The nanobody covered a largely helical surface of a DUF1127 domain-containing protein from Rhodobacterales, where nonpolar side chains sit among acidic ones.

Target: MAYYNDVAQRSDLVERILGTAARLFEAAAERRAQQRIYRTTLTELNALSNRELADLGLHRSELKRVAWESAQDVAA

Starting nanobody: QVQLQESGGGLVQAGGSLRLSCAASGQTDSINSVGWFRQAPGKEREFVALILWRGTTAYYADSVQGRFTISRDNAETTVYLQMNSLKPEDTAVYYCAASSLYIAVNEERYDYWGQGTQVTVSS

The predicted pose of the binder on its target:
């Protein structure tokens, strides 16, 4: 009775730890993907001429915000 | 590698609406954006709109802002261009194009192209 309960509680704890680790790994992977998309997008936006940015309705002062919003959109 | 097929072009009166479709097939894993370009007779091909392949963020040329809407079907690999309040100057062959870049407005940055669909807006 008591031994059997202890084994079940240990199995539940191990399963919860493994599940938490898996969720943490997935969240870290998502954050890395967002950062990669951000850096790539910002590089692409910075390479545009002022005329090309004007064609998109953008000013250079907003490119970091735009790159972050795009990265969050793609990763979501 | 990636095949693009446009449809939905035609003749419409000024003030009317038309919806273009662009179906993408093949190795689309490398695609990060899809755009629409247009070329009127005797003119250079110009940027119209783009959408991020895995998102809803979109950008528009100033000449179509507020009149055109680009969108994508999440269940399918189809991109749409809804064209409202059409004007005779919108008359052109419309091309769908795909790029590995997230944001590109120059045709040289697009690697894959459809064959084009004619849109004619009568006055």
């Amino acid at each position: 009775m008591a031994y059997y309960n202890d084994v079940a509680q240990r199995s539940d704890l191990v399963e919860r730890i493994l599940g938490t680790a898996a969720r943490l790994f997935e969240a870290a992977a998502e954050r890395r993907a967002q950062q990669r998309i951000y850096r790539t997008t910002l590089t692409e936006l910075n390479a545009l001429s002022n005329r090309e940015l004007a064609d998109l309705g953008l000013h250079r002062s907003e490119l970091k915000r735009v790159a972050w919003e795009s990265a969050q959109d793609v990763a979501a | 590698q990636v095949q693009l097929q446009e449809s939905g072009g035609g003749l419409v009166q000024a003030g009317g609406s038309l919806r273009l479709s662009c179906a993408a097939s093949g190795q689309t894993d490398s695609i990060n954006s899809v755009g629409w370009f247009r070329q009127a007779p005797g003119k250079e091909r110009e940027f119209v709109a783009l959408i991020l392949w895995r998102g809803t963020t979109a950008y528009y040329a100033d000449s179509v802002q507020g009149r055109f809407t680009i969108s994508r079907d999440n269940a399918e690999t189809t991109v749409y261009l809804q064209m409202n309040s059409l004007k005779p100057e919108d008359t052109a062959v419309y091309y769908c194009a795909a790029s590995s870049l997230y944001i590109a407005v120059n045709e040289e940055r697009y690697d894959y192209w459809g064959q084009g669909t004619q849109v004619t807006v009568s006055s």

Numbering runs sequentially along each chain, not by an antibody scheme. All structures and binding changes here are computed predictions, not observations.

At the start, the binder's CDR3 lay along the target stretch from I37 to L56, CDR2 reached target L56, L58 and V66 to V74, and framework F47 rested against target L56. Each variant was built on the best design so far, called the reference.

## Variant 1

Bearing L101->V/Y102->W/I103->L/R109->N, the binder was predicted to bind far less strongly. In the reference, binder residues 101 to 103 covered target I37, T40, T41, E44 and L45, with backbone hydrogen bonds to E44. The variant could not be placed reliably. Reshaping three neighbors probably spoiled their fit, but no single substitution could be blamed.

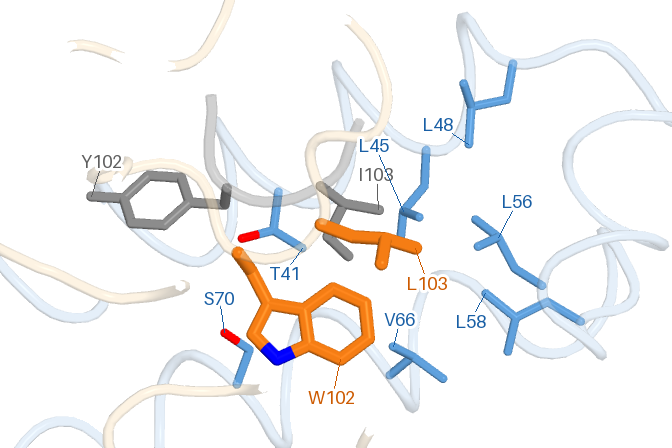
Y102->W and I103->L near target T41, L45 and L56, with old side chains gray, new ones orange and target residues blue. The close-ups each come from a single predicted structure, whose polar contacts are dashed; a bond that most other predictions lack is treated as absent in the text.

## Variant 2

What L52->A/R54->L/N106->H/R109->K did to predicted binding was weaken it sharply. Binder L52 had leaned on target S70 and V74, and binder N106 had hydrogen-bonded to target E52, while both arginines were peripheral. No dependable complex emerged, so lost nonpolar bulk at position 52 was only one possible cause.

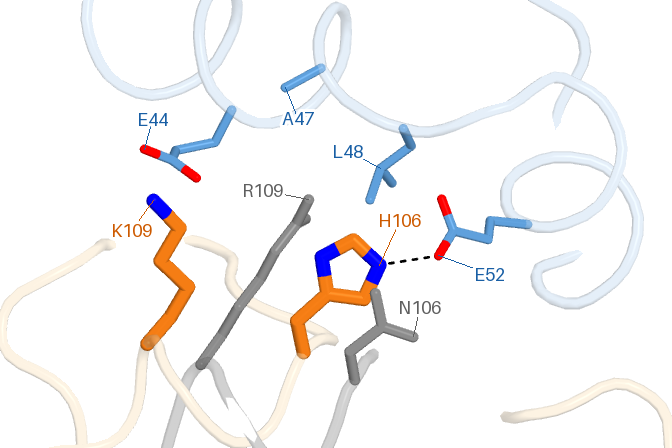
N106->H and R109->K with target E44, A47, L48 and E52.

## Variant 3

For Y102->G, the computed result was a loss relative to the reference. This CDR3 tyrosine had lain against target I37, T40 and E44, and without it the binder's position became uncertain. Glycine removes the ring and loosens the backbone, either of which could explain the loss.

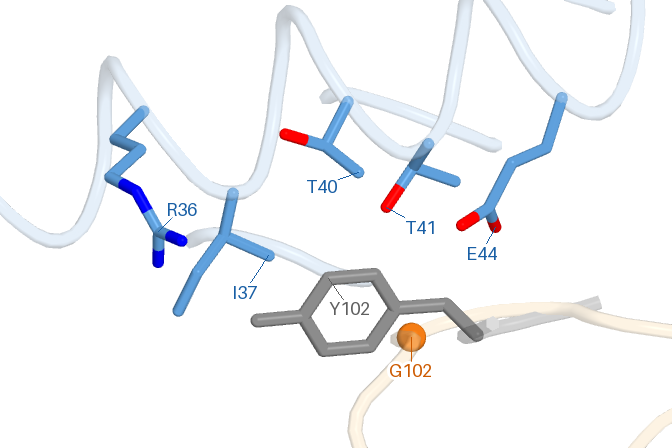
Y102->G beside target I37, T40, T41 and E44.

## Variant 4

Y59->H/L101->Y/I103->H/V105->M was predicted to be highly unfavorable for binding. Binder Y59 had contacted target L56, L58 and V66, and binder I103 target T41 and L45. Polar histidines plausibly suited these greasy sites poorly, though four substitutions and no trustworthy pose left that unresolved.

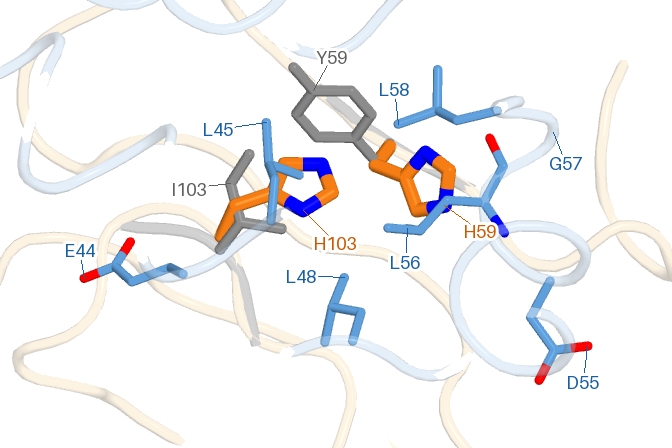
I103->H and Y59->H, laid onto the reference pose, near target L45, L56 and L58.

## Variant 5

Let's talk about Y59->F. It helped predicted binding greatly and became the reference. The CDR2 ring stayed against target L58 and V66, while its hydrogen bond to target S70 and its contact with target L56 dropped out. Burying a hydroxyl means stripping away its water, and that bond may not have repaid the cost in such nonpolar surroundings.

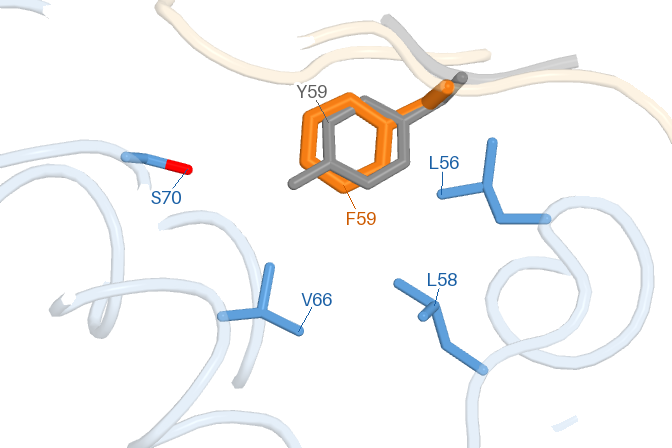
Y59->F among target L56, L58, V66 and S70.

## Variant 6

With G55->N/T56->E, the binder was expected to bind much more weakly. Binder T56 had held target D73 through both backbone and side chain, with binder G55 just brushing it. The variant had no clear binding position. Glutamate may have repelled the aspartate, and replacing glycine may have strained the CDR2 turn.

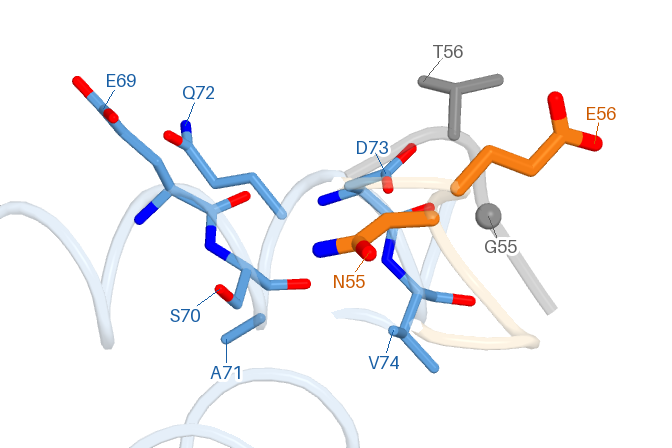
G55->N and T56->E, laid onto the reference pose, near target S70, D73 and V74.

## Variant 7

L52->W/I103->V left predicted binding about as it was, so the reference stayed. Tryptophan kept the contacts with target S70 and V74 and reached target I37 and T41 too. The shorter valine retained target L45 and the backbone bond to E44 but let go of T41. Binder T57 gained target S70, while binder Y102 lost target V74. Gains and losses may have canceled.

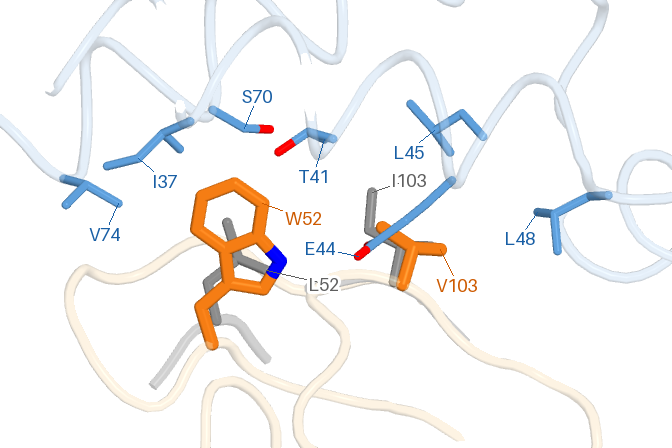
I103->V and L52->W with target I37, T41, L45, S70 and V74.

## Variant 8

For L101->Y/A104->V, the modelled result was a gain, and both substitutions were carried forward. Tyrosine lay against target E44 as leucine had, and binder position 104 made no lasting contact before or after. Binder I103, however, now reached target L56. A subtly reseated CDR3 could account for that, although neither substitution was tested alone.

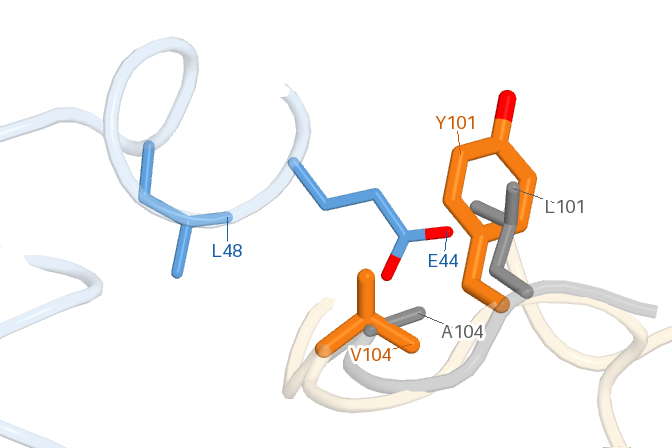
L101->Y and A104->V near target E44 and L48.

## Variant 9

F59->Y/Y101->L/E108->R/R109->K was strongly unfavorable for predicted binding. With its hydroxyl restored, binder residue 59 kept target L56 and L58 but lost V66. Binder position 101 still met target E44, and positions 108 and 109 stayed off the target. The loss fitted the preference for phenylalanine in variant 5, though the other substitutions may have contributed.

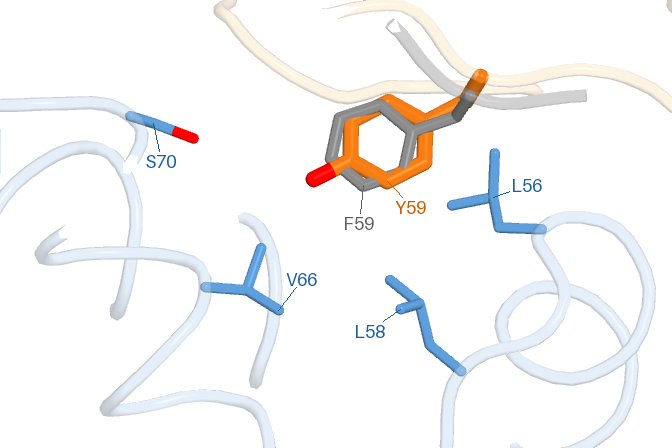
F59->Y with target L56, L58, V66 and S70.

## Variant 10

Next came T56->R/Y102->H, which hurt computed binding. Arginine kept the backbone bond to target D73 but lost threonine's side-chain bond, and no salt bridge replaced it. Histidine added a hydrogen bond to target E44 but gave up tyrosine's packing against target I37, T40, E44 and V74. Binder I103 also lost its backbone bond to target E44. The new polar contact apparently could not offset all this.

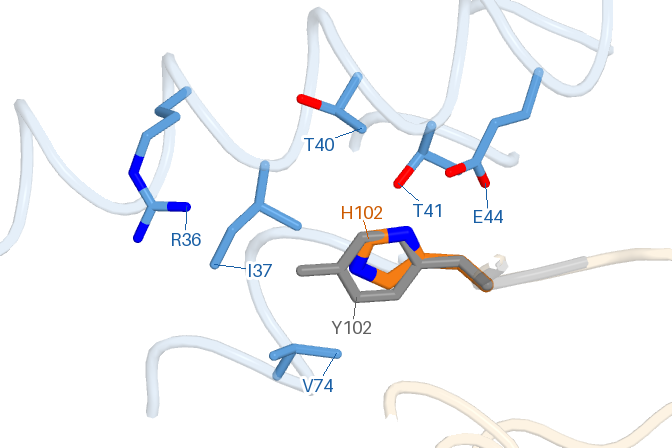
Y102->H with target I37, T40, E44 and V74.

## Variant 11

Carrying L52->M/N106->E, the binder was predicted to bind far less tightly. Methionine preserved the contacts with target S70 and V74, but the new glutamate put a negative charge close to target E52. Binder F59 and I103 both lost target L56, despite a new backbone bond between binder D62 and target D55. Repulsion that disturbed the nonpolar packing was a plausible cause.

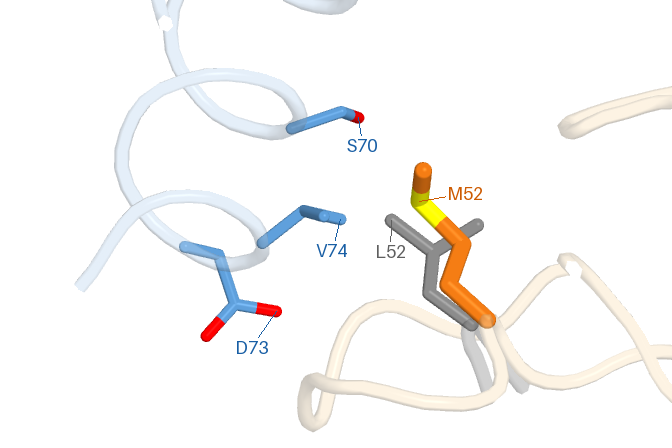
L52->M beside target S70, D73 and V74.

## Variant 12

What A58->T/Y101->S/V105->S/R109->S did to modelled binding was strengthen it, making this the reference. Binder S105 kept valine's contact with target L56 and hydrogen-bonded to the backbone of target E52. Binder S101 still touched target E44, while positions 58 and 109 made no steady contact. Binder Y102 gained target T41, and binder N106 settled against target E52.

There were costs too. Binder T56 lost its side-chain bond to target D73, binder Y102 its packing against target E44, and binder I103 its backbone bond to that residue. Binder E108 also came near the like-charged target E52. The new serine bond may have helped, but these mixed changes did not clearly explain the gain.

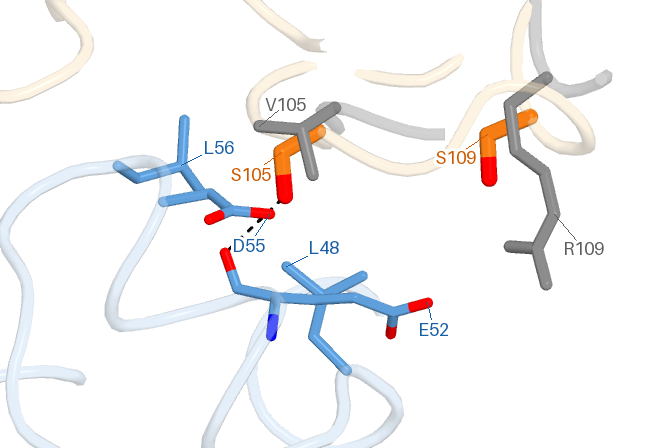
V105->S and R109->S near target L48, E52, D55 and L56.

## Variant 13

The prediction for Y102->Q/I103->Y was a large loss, with no convincing placement on the target. Binder Y102 had covered target I37, T40, T41 and V74, and binder I103 target T41, L45 and L56. Glutamine lacks the broad ring, and tyrosine may have been too bulky for isoleucine's site.

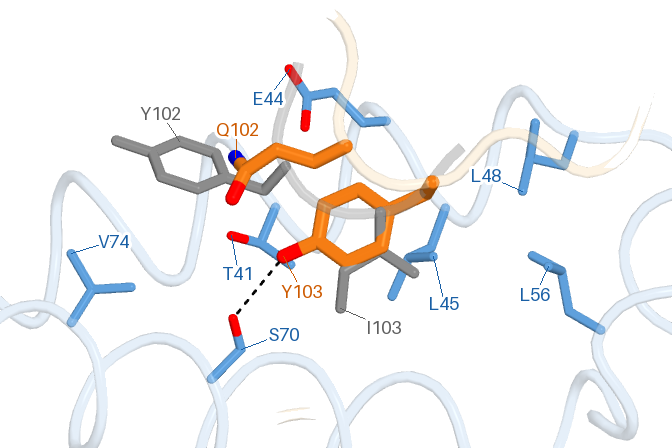
I103->Y and Y102->Q with target T41, E44, L45, L56 and V74.

## Variant 14

T56->G/V104->A was computed to be very unfavorable for binding, and the complex became ill-defined. Binder T56 had bonded to target D73 only through its backbone, and binder V104 had merely grazed target E44, L48 and L56. Both branched side chains may have mattered more for loop shape than for direct contact.

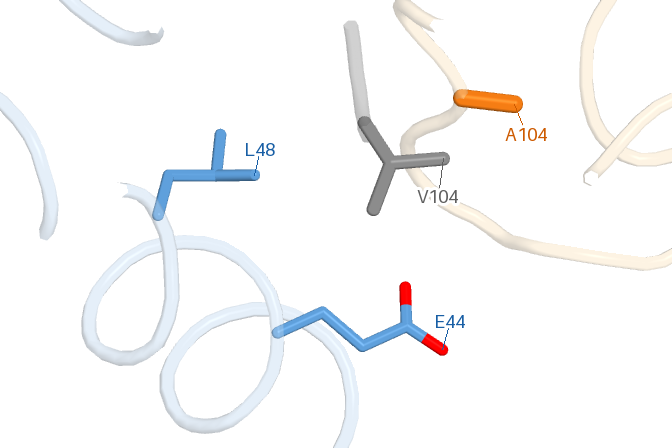
V104->A near target E44 and L48.

## Variant 15

Now for R54->K. It made little difference to predicted binding and was not kept. Both side chains only skimmed target D73 and V74, so exchanging one positive residue for another at this CDR2 edge probably disturbed little.

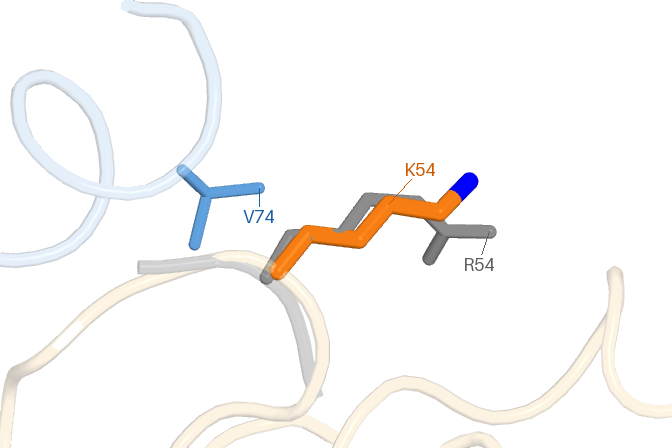
R54->K near target V74.

## Variant 16

Bearing T56->G/S101->G, the binder was expected to bind far less strongly, and its position was again uncertain. The original residues had met target D73 and E44, respectively. Glycine can still make backbone bonds, but its flexibility may have unsettled either loop. T56->G was shared with variant 14, which cast suspicion on it without isolating it.

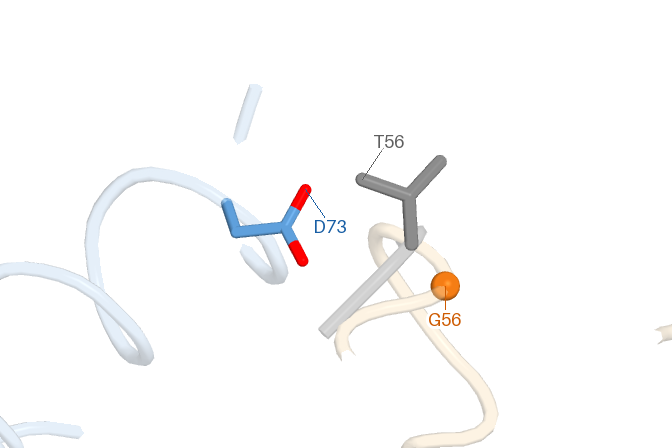
T56->G, laid onto the reference pose, beside target D73.

## What this target wants

The best design overall was variant 12, with a confidently modelled interface and far stronger predicted binding than the start. It carried A58->T/Y59->F/L101->S/A104->V/V105->S/R109->S.

Final nanobody: QVQLQESGGGLVQAGGSLRLSCAASGQTDSINSVGWFRQAPGKEREFVALILWRGTTTFYADSVQGRFTISRDNAETTVYLQMNSLKPEDTAVYYCAASSSYIVSNEESYDYWGQGTQVTVSS

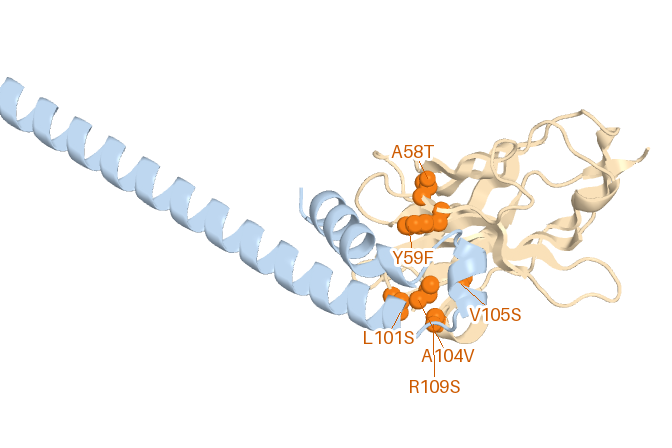
The whole final complex, with the target pale blue, the binder pale orange and side chains that differ from the start as orange spheres.

The predictions favored nonpolar cover for target L45, L56, L58 and V66, supplied by binder F47, F59 and I103. Phenylalanine at 59 was the only improvement traced to one substitution. They also favored tyrosine at binder 102, spanning target I37, T40, T41 and V74, and a sizable nonpolar side chain at binder 52.

The favored polar contacts ran from binder T56 and T57 to target D73, from the binder Y102 backbone to target E44, and from binder S105 to the target E52 backbone. Binder 101 accepted both tyrosine and serine in improved designs, and binder 54 took lysine as readily as arginine.

The predictions argued against removing the ring at binder 102 or restoring the hydroxyl at 59. With less certainty, since these came in combinations, they disfavored glycine or charge at binder 56, histidine or tyrosine at 103, and an acid at 106 facing target E52.